Interviewer: What surface does this nanobody cover on its target, a pentapeptide repeat family protein from Paenibacillus?

The target sequence is MVGSDFAGASMDGITIVGGDWSYTNLRHVNLSKQELKGIRLMETDLSESNLQKANLREADLSGVRLTRATLKGADLRGAKMDRVDYKSFDLTGVRIDLEQAVNVARAYGAKVD

The starting binder is QVQLVESGGGSVQAGGSLRLSCAASGTLSSRFAVGWFRQAPGKEREGVAALINGGAGTYYADSVKGRFTVSLDNAKNTVYLQMNSLKPEDTALYYCAAFENRGRPFVDASEYDYWGQGTQVTVSA

A model of the two together, with the target as the first chain:
């Protein structure tokens, strides 16, 4: 991040085209509107990233950090979200599936049977 | 060890095209990055474009977006920089560099493990 020829500006210029991005540092990255269906992002740091309107259907987001990430308009249906902190980001305008909705309720203390 | 050899530089008129090659003589990890950097006389070196995470992602600086394209030929172990719509401002010594991803998609120039010797690109008005 600091002192890099790619610092700052490089986070707006990245495009993901496939592959395995698990365990990477993608803090502050701009992936808005990108097609990320099925992408592997396990344990990736996406804190403060822009994921607005991204297609994350069926992605593996297990253990992803999303603190203060922007996800309005993103589609998370079918994504694996084990160990994701649903309270760390704003769900407004995010498309989720029923299993995820149950886990949101659990994150806020609900018992779901 | 990986050695990198650039080729394809030269002189061209504005609006023209060149393709630079970065041939690697060795095995890069599955999560390598290859960055293209350039340095004009009297200016700081700048990152231009990169293949990251073994080709699973790309980076382009705003100044070259839409004009330059990086690509990979796995069979030849070679990364290409296709430069179209060249401008005099693109005149520089171009370097390729490689980084074996250690949990990051790419790093600043000071952290790249292997560097080529550079190839000159000159764009005349």
């Amino acid at each position: 991040m600091v002192g890099s020829d790619f610092a700052g500006a490089s986070m707006d210029g990245i495009t993901i085209v496939g592959g395995d991005w698990s365990y990477t540092n993608l803090r502050h990255v701009n992936l808005s509107k990108q097609e990320l269906k099925g992408i592997r992002l396990m344990e990736t740091d996406l804190s403060e990233s822009n994921l607005q309107k991204a297609n994350l259907r069926e992605a593996d987001l297990s253990g992803v950090r999303l603190t203060r990430a922007t996800l309005k308009g993103a589609d998370l249906r079918g994504a694996k979200m084990d160990r994701v902190d649903y309270k760390s980001f704003d769900l407004t305008g995010v498309r989720i599936d029923l299993e995820q909705a149950v886990n949101v309720a659990r994150a806020y203390g609900a018992k779901v049977d | 060890q990986v050695q990198l050899v650039e080729s394809g530089g030269g002189s061209v008129q504005a609006g023209g095209s060149l393709r630079l090659s970065c041939a690697a003589s060795g095995t890069l990890s599955s999560r390598f990055a290859v960055g293209w950097f350039r340095q004009a006389p009297g200016k700081e070196r700048e990152g231009v474009a990169a293949l990251i995470n073994g080709g699973a992602g790309t980076y382009y600086a705003d100044s070259v977006k839409g004009r330059f394209t990086v690509s990979l030929d796995n069979a030849k172990n070679t990364v290409y920089l296709q430069m179209n719509s060249l401008k005099p401002e693109d005149t520089a010594l171009y370097y390729c560099a490689a980084f074996e991803n250690r949990g990051r998609p790419f790093v600043d120039a000071s952290e790249y493990d292997y560097w080529g010797q550079g190839t000159q690109v000159t764009v005349s008005a």

Designer: It covers a short strand, target Ile14 to Ile16, and surrounding loops bearing Phe6, Asp20, Trp21 and Asn25. Binder numbering is sequential, without an antibody scheme. All structures and outcomes here are computed, with the predicted interface scored and nothing measured.

Interviewer: What do the binder replacements p.Ala56Met in CDR2 and p.Phe106Leu in CDR3 do?

Designer: Together they are predicted to boost binding, and they become the baseline. Met56 keeps the contact with target Trp21 and the backbone hydrogen bond to Val17, trading the bond to Gly18 for packing against Gly18 and Gly19. Leu106 retains target Phe6 and Ile14 but leaves Ser10. Methionine may suit the flat glycine surface, though this step cannot divide the credit.

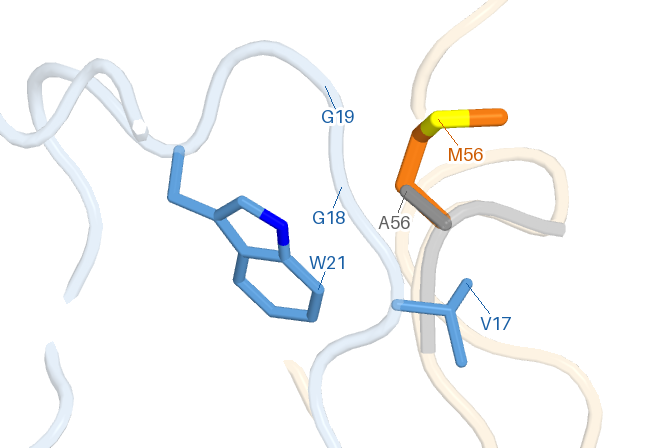
Replacement p.Ala56Met near target Val17, Gly18, Gly19 and Trp21, with the old side chain gray, the new orange and target residues blue. Here and below, any dashes link polar atoms that lie close in one sampled model; the discussion ignores those that don't recur across predictions.

Interviewer: And p.Gly55Thr with p.Thr58Leu, both in CDR2?

Designer: Computed binding goes down sharply, and no reliable pose emerges. Gly55 grazed target Val17, while Thr58 bonded backbone to backbone with target Thr15. Added bulk may disturb that strand pairing.

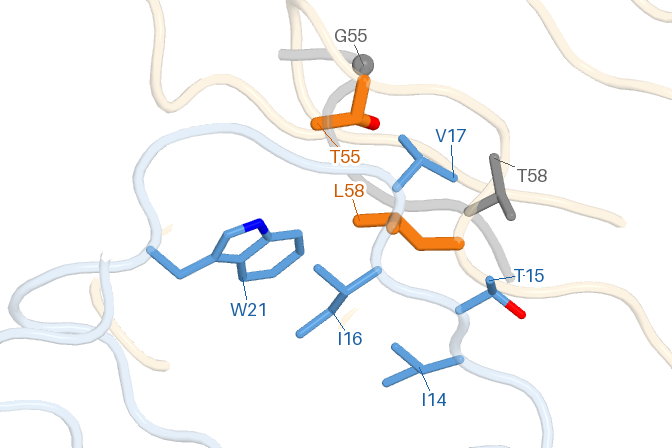
Replacements p.Thr58Leu and p.Gly55Thr, overlaid on the baseline pose by target Thr15 and Val17.

Interviewer: What about p.Asn53Phe in CDR2 with p.Tyr112Phe in CDR3?

Designer: The pair is far inferior by the score, with no trustworthy placement. Asn53 hydrogen-bonded to the backbone of target Asp20 and lay against Trp21; Tyr112 touched target Phe6. Both replacements remove a polar group, and either could matter.

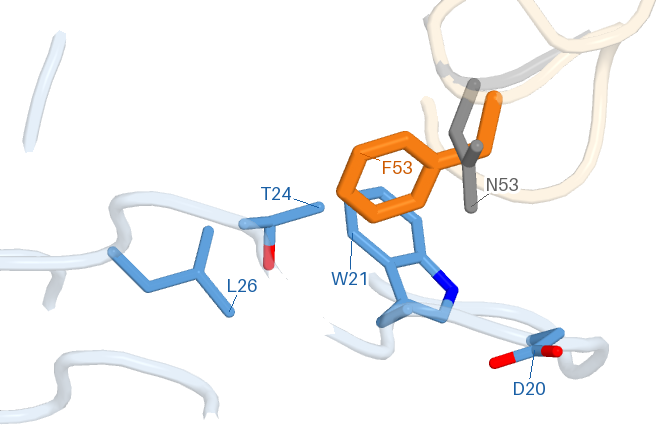
Replacement p.Asn53Phe, overlaid on the baseline pose by target Asp20 and Trp21.

Interviewer: How does p.Asn53Leu fare alone?

Designer: It is expected to hurt badly, leaving the pose uncertain. Leucine is close to asparagine in size but cannot bond to the target Asp20 backbone, which suggests that bond matters.

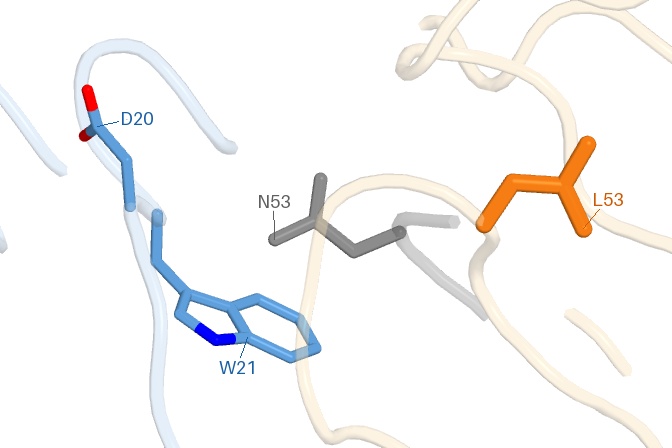
Replacement p.Asn53Leu, overlaid on the baseline pose by target Asp20 and Trp21.

Interviewer: And p.Asn53Lys?

Designer: Computed binding goes down steeply, again without a dependable pose. Lysine can donate hydrogen bonds, but its long, charged chain probably fits poorly where the short amide sat beside target Trp21.

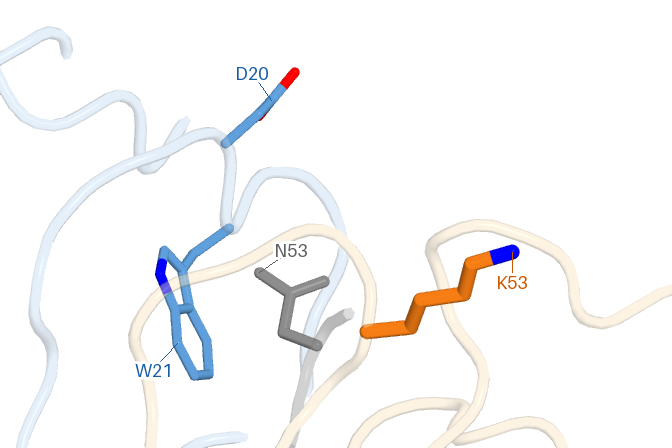
Replacement p.Asn53Lys, overlaid on the baseline pose by target Asp20 and Trp21.

Interviewer: What happens with p.Arg31His and p.Gly35Ser in CDR1?

Designer: They are predicted to diminish binding. Arg31 bonded to the backbone of target Ser22 and Gly35 brushed target Phe6; neither new residue holds a lasting contact. Binder Ile52 also leaves target Ile14. Histidine may lack the reach, though serine could contribute.

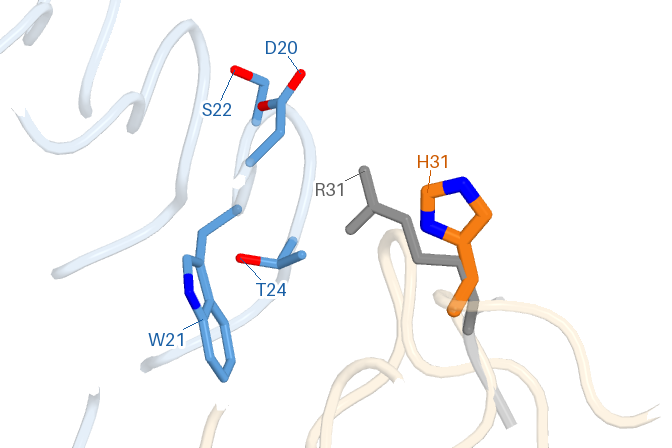
Replacement p.Arg31His near target Asp20, Trp21, Ser22 and Thr24.

Interviewer: What does p.Gly103Ala do in CDR3?

Designer: It is superior by the score and joins the baseline. The backbone bond to target Asn25 persists, while binder Arg104 gains packing on target Met11, and binder Pro105 on target Trp21 and Thr24. Alanine is less flexible than glycine, so it may steady the loop for its neighbours.

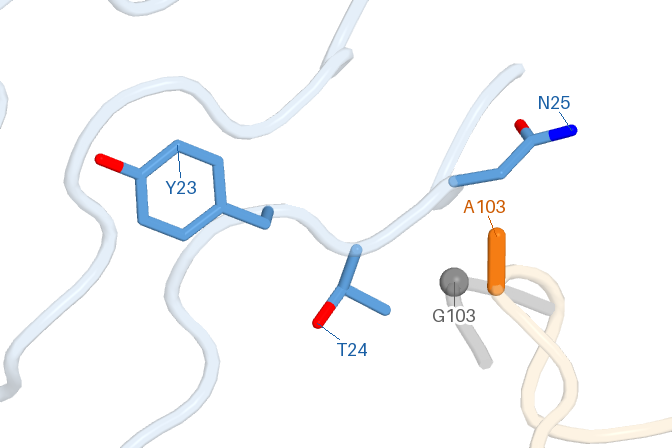
Replacement p.Gly103Ala near target Tyr23, Thr24 and Asn25.

Interviewer: And p.Ala50Trp in CDR2?

Designer: That is expected to hurt greatly. Ala50 nestled against target Phe6, whereas tryptophan finds no stable contact. Binder Phe37 and Tyr59 lose Phe6 too, and binder Arg31 loses its bond to target Asp20. The large ring probably crowds the site.

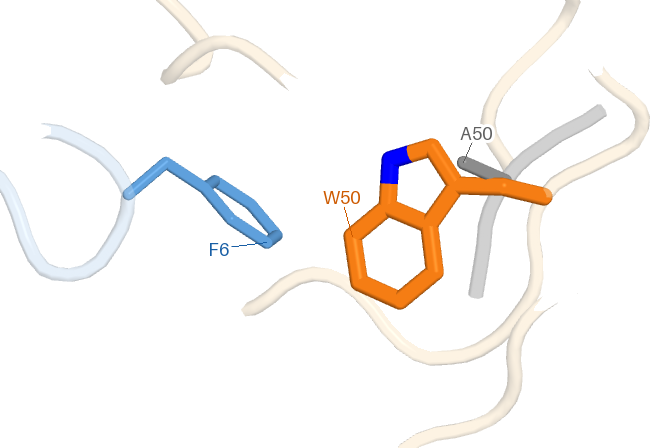
Replacement p.Ala50Trp near target Phe6.

Interviewer: How about p.Met56Ala with p.Val107Leu in CDR3?

Designer: Computed binding goes down a long way, with no credible pose. Met56 covered target Gly18, Gly19 and Trp21, while Val107 only skimmed target Phe6. The starting binder docked with Ala56, so that reversal alone is an incomplete explanation.

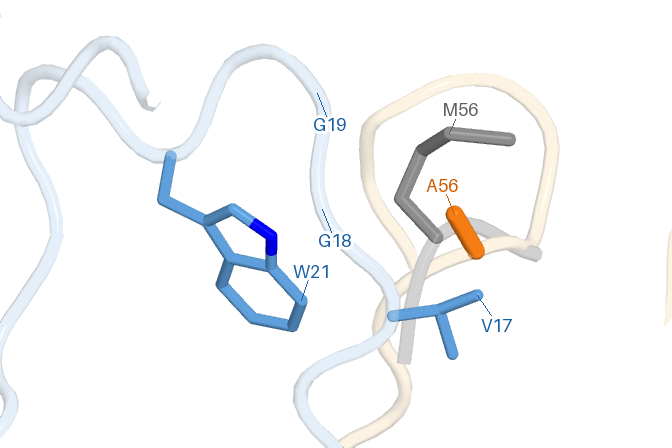
Replacement p.Met56Ala near target Val17, Gly18, Gly19 and Trp21.

Interviewer: And p.Met56Ala with p.Pro105Ser in CDR3?

Designer: This pair is far inferior by the score, and its placement is unresolved. Pro105 rested on target Trp21, Thr24 and Leu26, and serine lacks its rigid, nonpolar ring. Trimming two partners of Trp21 at once may be too much.

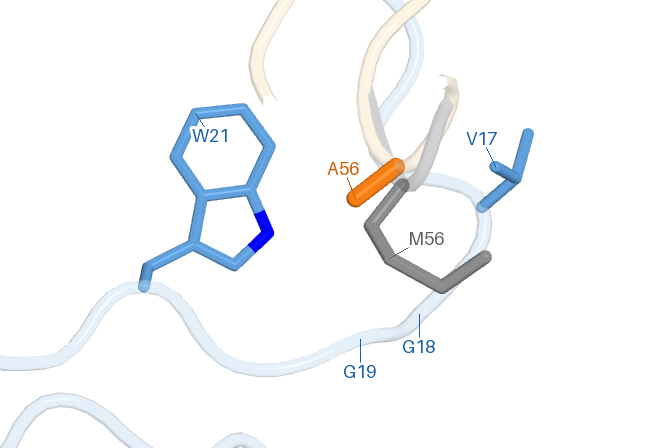
Replacement p.Met56Ala beside target Gly18, Gly19 and Trp21.

Interviewer: What comes of p.Thr58Gln with p.Ala103Ile?

Designer: They are expected to hurt. The backbone bonds to target Thr15 and Asn25 survive, and Ile103 adds packing on Asn25. However, binder Tyr60 loses its backbone bond to target Gly13, and binder Arg104 leaves target Met11. Larger side chains may nudge their neighbours out of place.

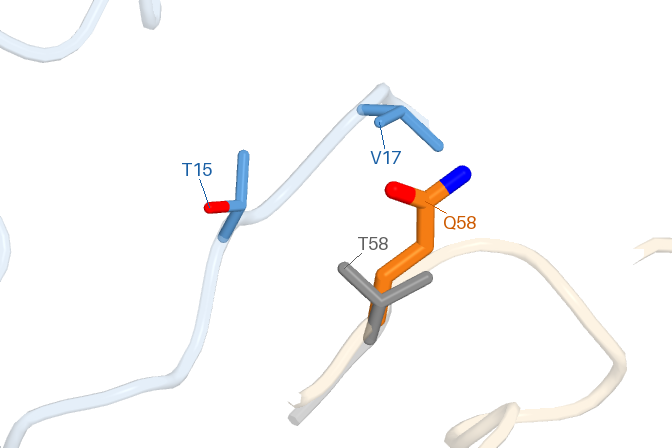
Replacement p.Thr58Gln near target Thr15 and Val17.

Interviewer: And p.Tyr59Met in CDR2 with p.Ala103Ser?

Designer: They are predicted to diminish binding greatly. Met59 keeps target Phe6 and Ile14 but swaps Gly13 for Met11. Ser103 loses the bond to target Asn25 and merely grazes Tyr23 and Thr24. The binder's Tyr60, Arg104 and Tyr112 also shed contacts, suggesting that both loops loosen.

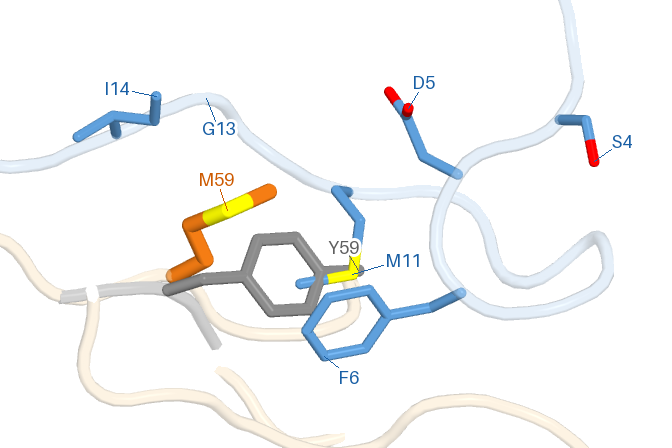
Replacement p.Tyr59Met near target Phe6, Met11, Gly13 and Ile14.

Interviewer: What about p.Arg31Glu?

Designer: Computed binding goes down heavily. In this baseline, Arg31 bonds to target Thr24 and the Asp20 and Ser22 backbones, and lies against Trp21. Glutamate sustains none of this. It cannot donate those backbone bonds, and Asp20 may repel it.

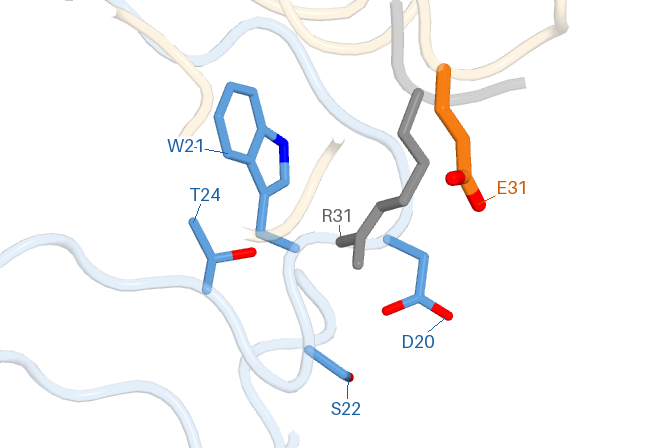
Replacement p.Arg31Glu near target Asp20, Trp21, Ser22 and Thr24.

Interviewer: And p.Asn53Thr with p.Leu106Phe?

Designer: The combination is far inferior by the score, without a convincing pose. It alters both the amide bonded to target Asp20 and the leucine against target Phe6 and Ile14, so the cause is ambiguous.

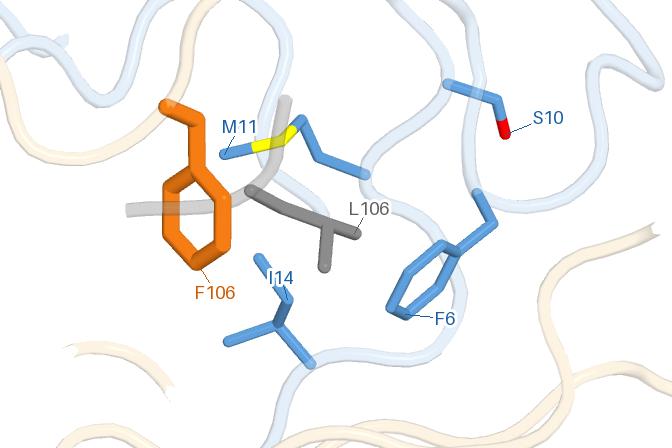
Replacement p.Leu106Phe, overlaid on the baseline pose by target Phe6 and Ile14.

Interviewer: What does p.Leu106Phe do alone?

Designer: It is expected to hurt. Phe106 touches target Phe6 but loses Ile14. Binder Met56 and Lys65 gain bonds to the target backbone, yet binder Ala50, Ile52 and Arg104 lose packing. The smaller leucine seems to fit this hydrophobic patch better.

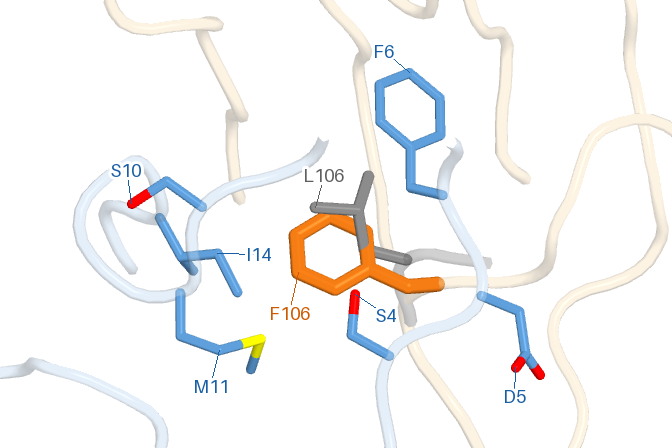
Replacement p.Leu106Phe near target Phe6, Ser10, Met11 and Ile14.

Interviewer: How do p.Ala50Ile and p.Asp108Arg in CDR3 fare?

Designer: Computed binding goes down. Ile50 still meets target Phe6, while position 108 moves from target Ala7 to Ser4. Binder Arg104 leaves target Met11, and binder Pro105 leaves target Trp21. Either added bulk or reversed charge could be unsettling CDR3.

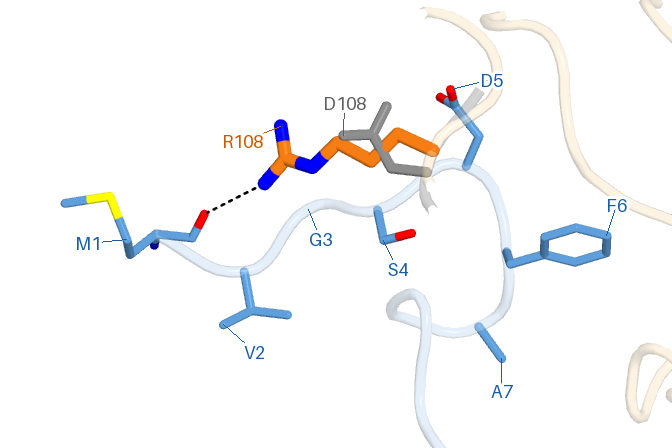
Replacement p.Asp108Arg near target Ser4, Asp5, Phe6 and Ala7.

Interviewer: And p.Thr58Ala with p.Arg104Glu in CDR3?

Designer: They are inferior by the score. Ala58 keeps the backbone bond to target Thr15. Glu104 holds target Asn25 but lacks arginine's contact with Met11 and bond to the Arg27 backbone. Binder Met56 gains packing on target Val17, while binder Pro105 loses target Trp21 and Leu26. Arginine's reach may matter, though it is not isolated here.

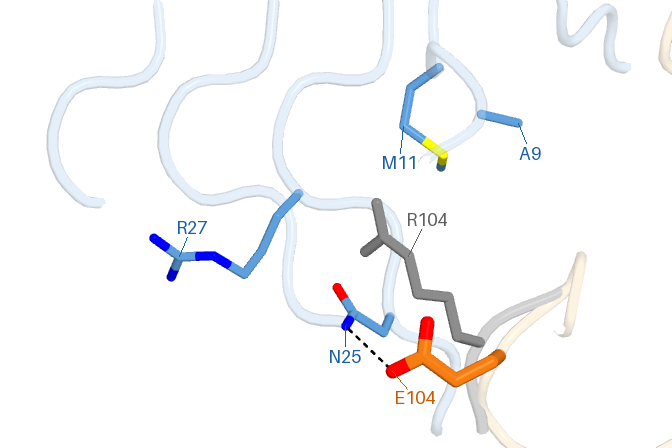
Replacement p.Arg104Glu near target Met11, Asn25 and Arg27.

Interviewer: What about p.Asn53Thr alone?

Designer: It is predicted to diminish binding severely, with no reliable pose. Threonine is polar but shorter and branched, so it probably cannot reproduce asparagine's fit between target Asp20 and Trp21.

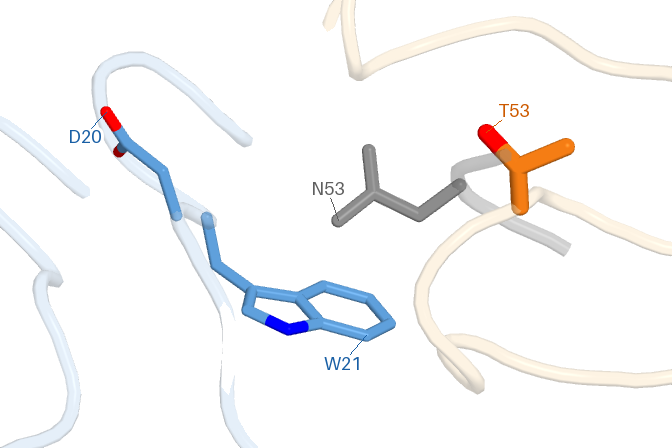
Replacement p.Asn53Thr, overlaid on the baseline pose by target Asp20 and Trp21.

Interviewer: And p.Tyr59Asn with p.Tyr112Leu?

Designer: They are expected to hurt considerably, and the binder shifts. Asn59 keeps target Ile14 and gains Met11 but loses Phe6 and Gly13; Leu112 also lets go of Phe6. The binder's Arg31, Tyr60 and Arg104 lose contacts as well. Removing two aromatic partners of Phe6 plausibly weakens the anchor.

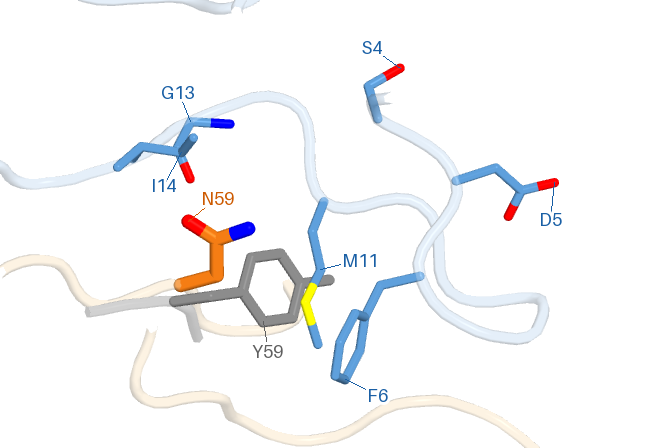
Replacement p.Tyr59Asn near target Phe6, Met11, Gly13 and Ile14.

Interviewer: Which design comes out best overall?

Designer: The one carrying p.Ala56Met, p.Gly103Ala and p.Phe106Leu. It is far superior to the start by the score, and its interface is confidently predicted.

Its sequence is QVQLVESGGGSVQAGGSLRLSCAASGTLSSRFAVGWFRQAPGKEREGVAALINGGMGTYYADSVKGRFTVSLDNAKNTVYLQMNSLKPEDTALYYCAAFENRARPLVDASEYDYWGQGTQVTVSA

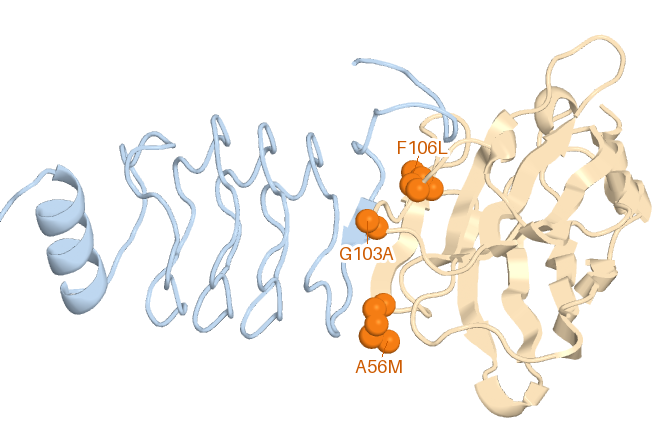
The final complex, with the target pale blue, the binder pale orange and the side chains that differ from the start as orange spheres.

Interviewer: So what does this target want from a binder?

Designer: The predictions favor nonpolar cover for two aromatic anchors. Around target Phe6, the binder does best with small Ala50, medium Leu106 and the rings of Phe37, Tyr59 and Tyr112. Around target Trp21, it uses Ile52, Met56 and Pro105, with Arg31 and Asn53 donating hydrogen bonds to the nearby backbone.

Binder positions 56, 58 and 60 pair backbone to backbone along the target strand and its flanks. In CDR3, compact Ala103 holds target Asn25, and long Arg104 reaches target Met11 and Arg27.

The predictions argue against replacing binder Asn53, or placing an acid at 31, tryptophan at 50 or phenylalanine at 106. More tentatively, since those replacements came in pairs, they also disfavor losing the ring at 59 or 105, or going beyond alanine at 103.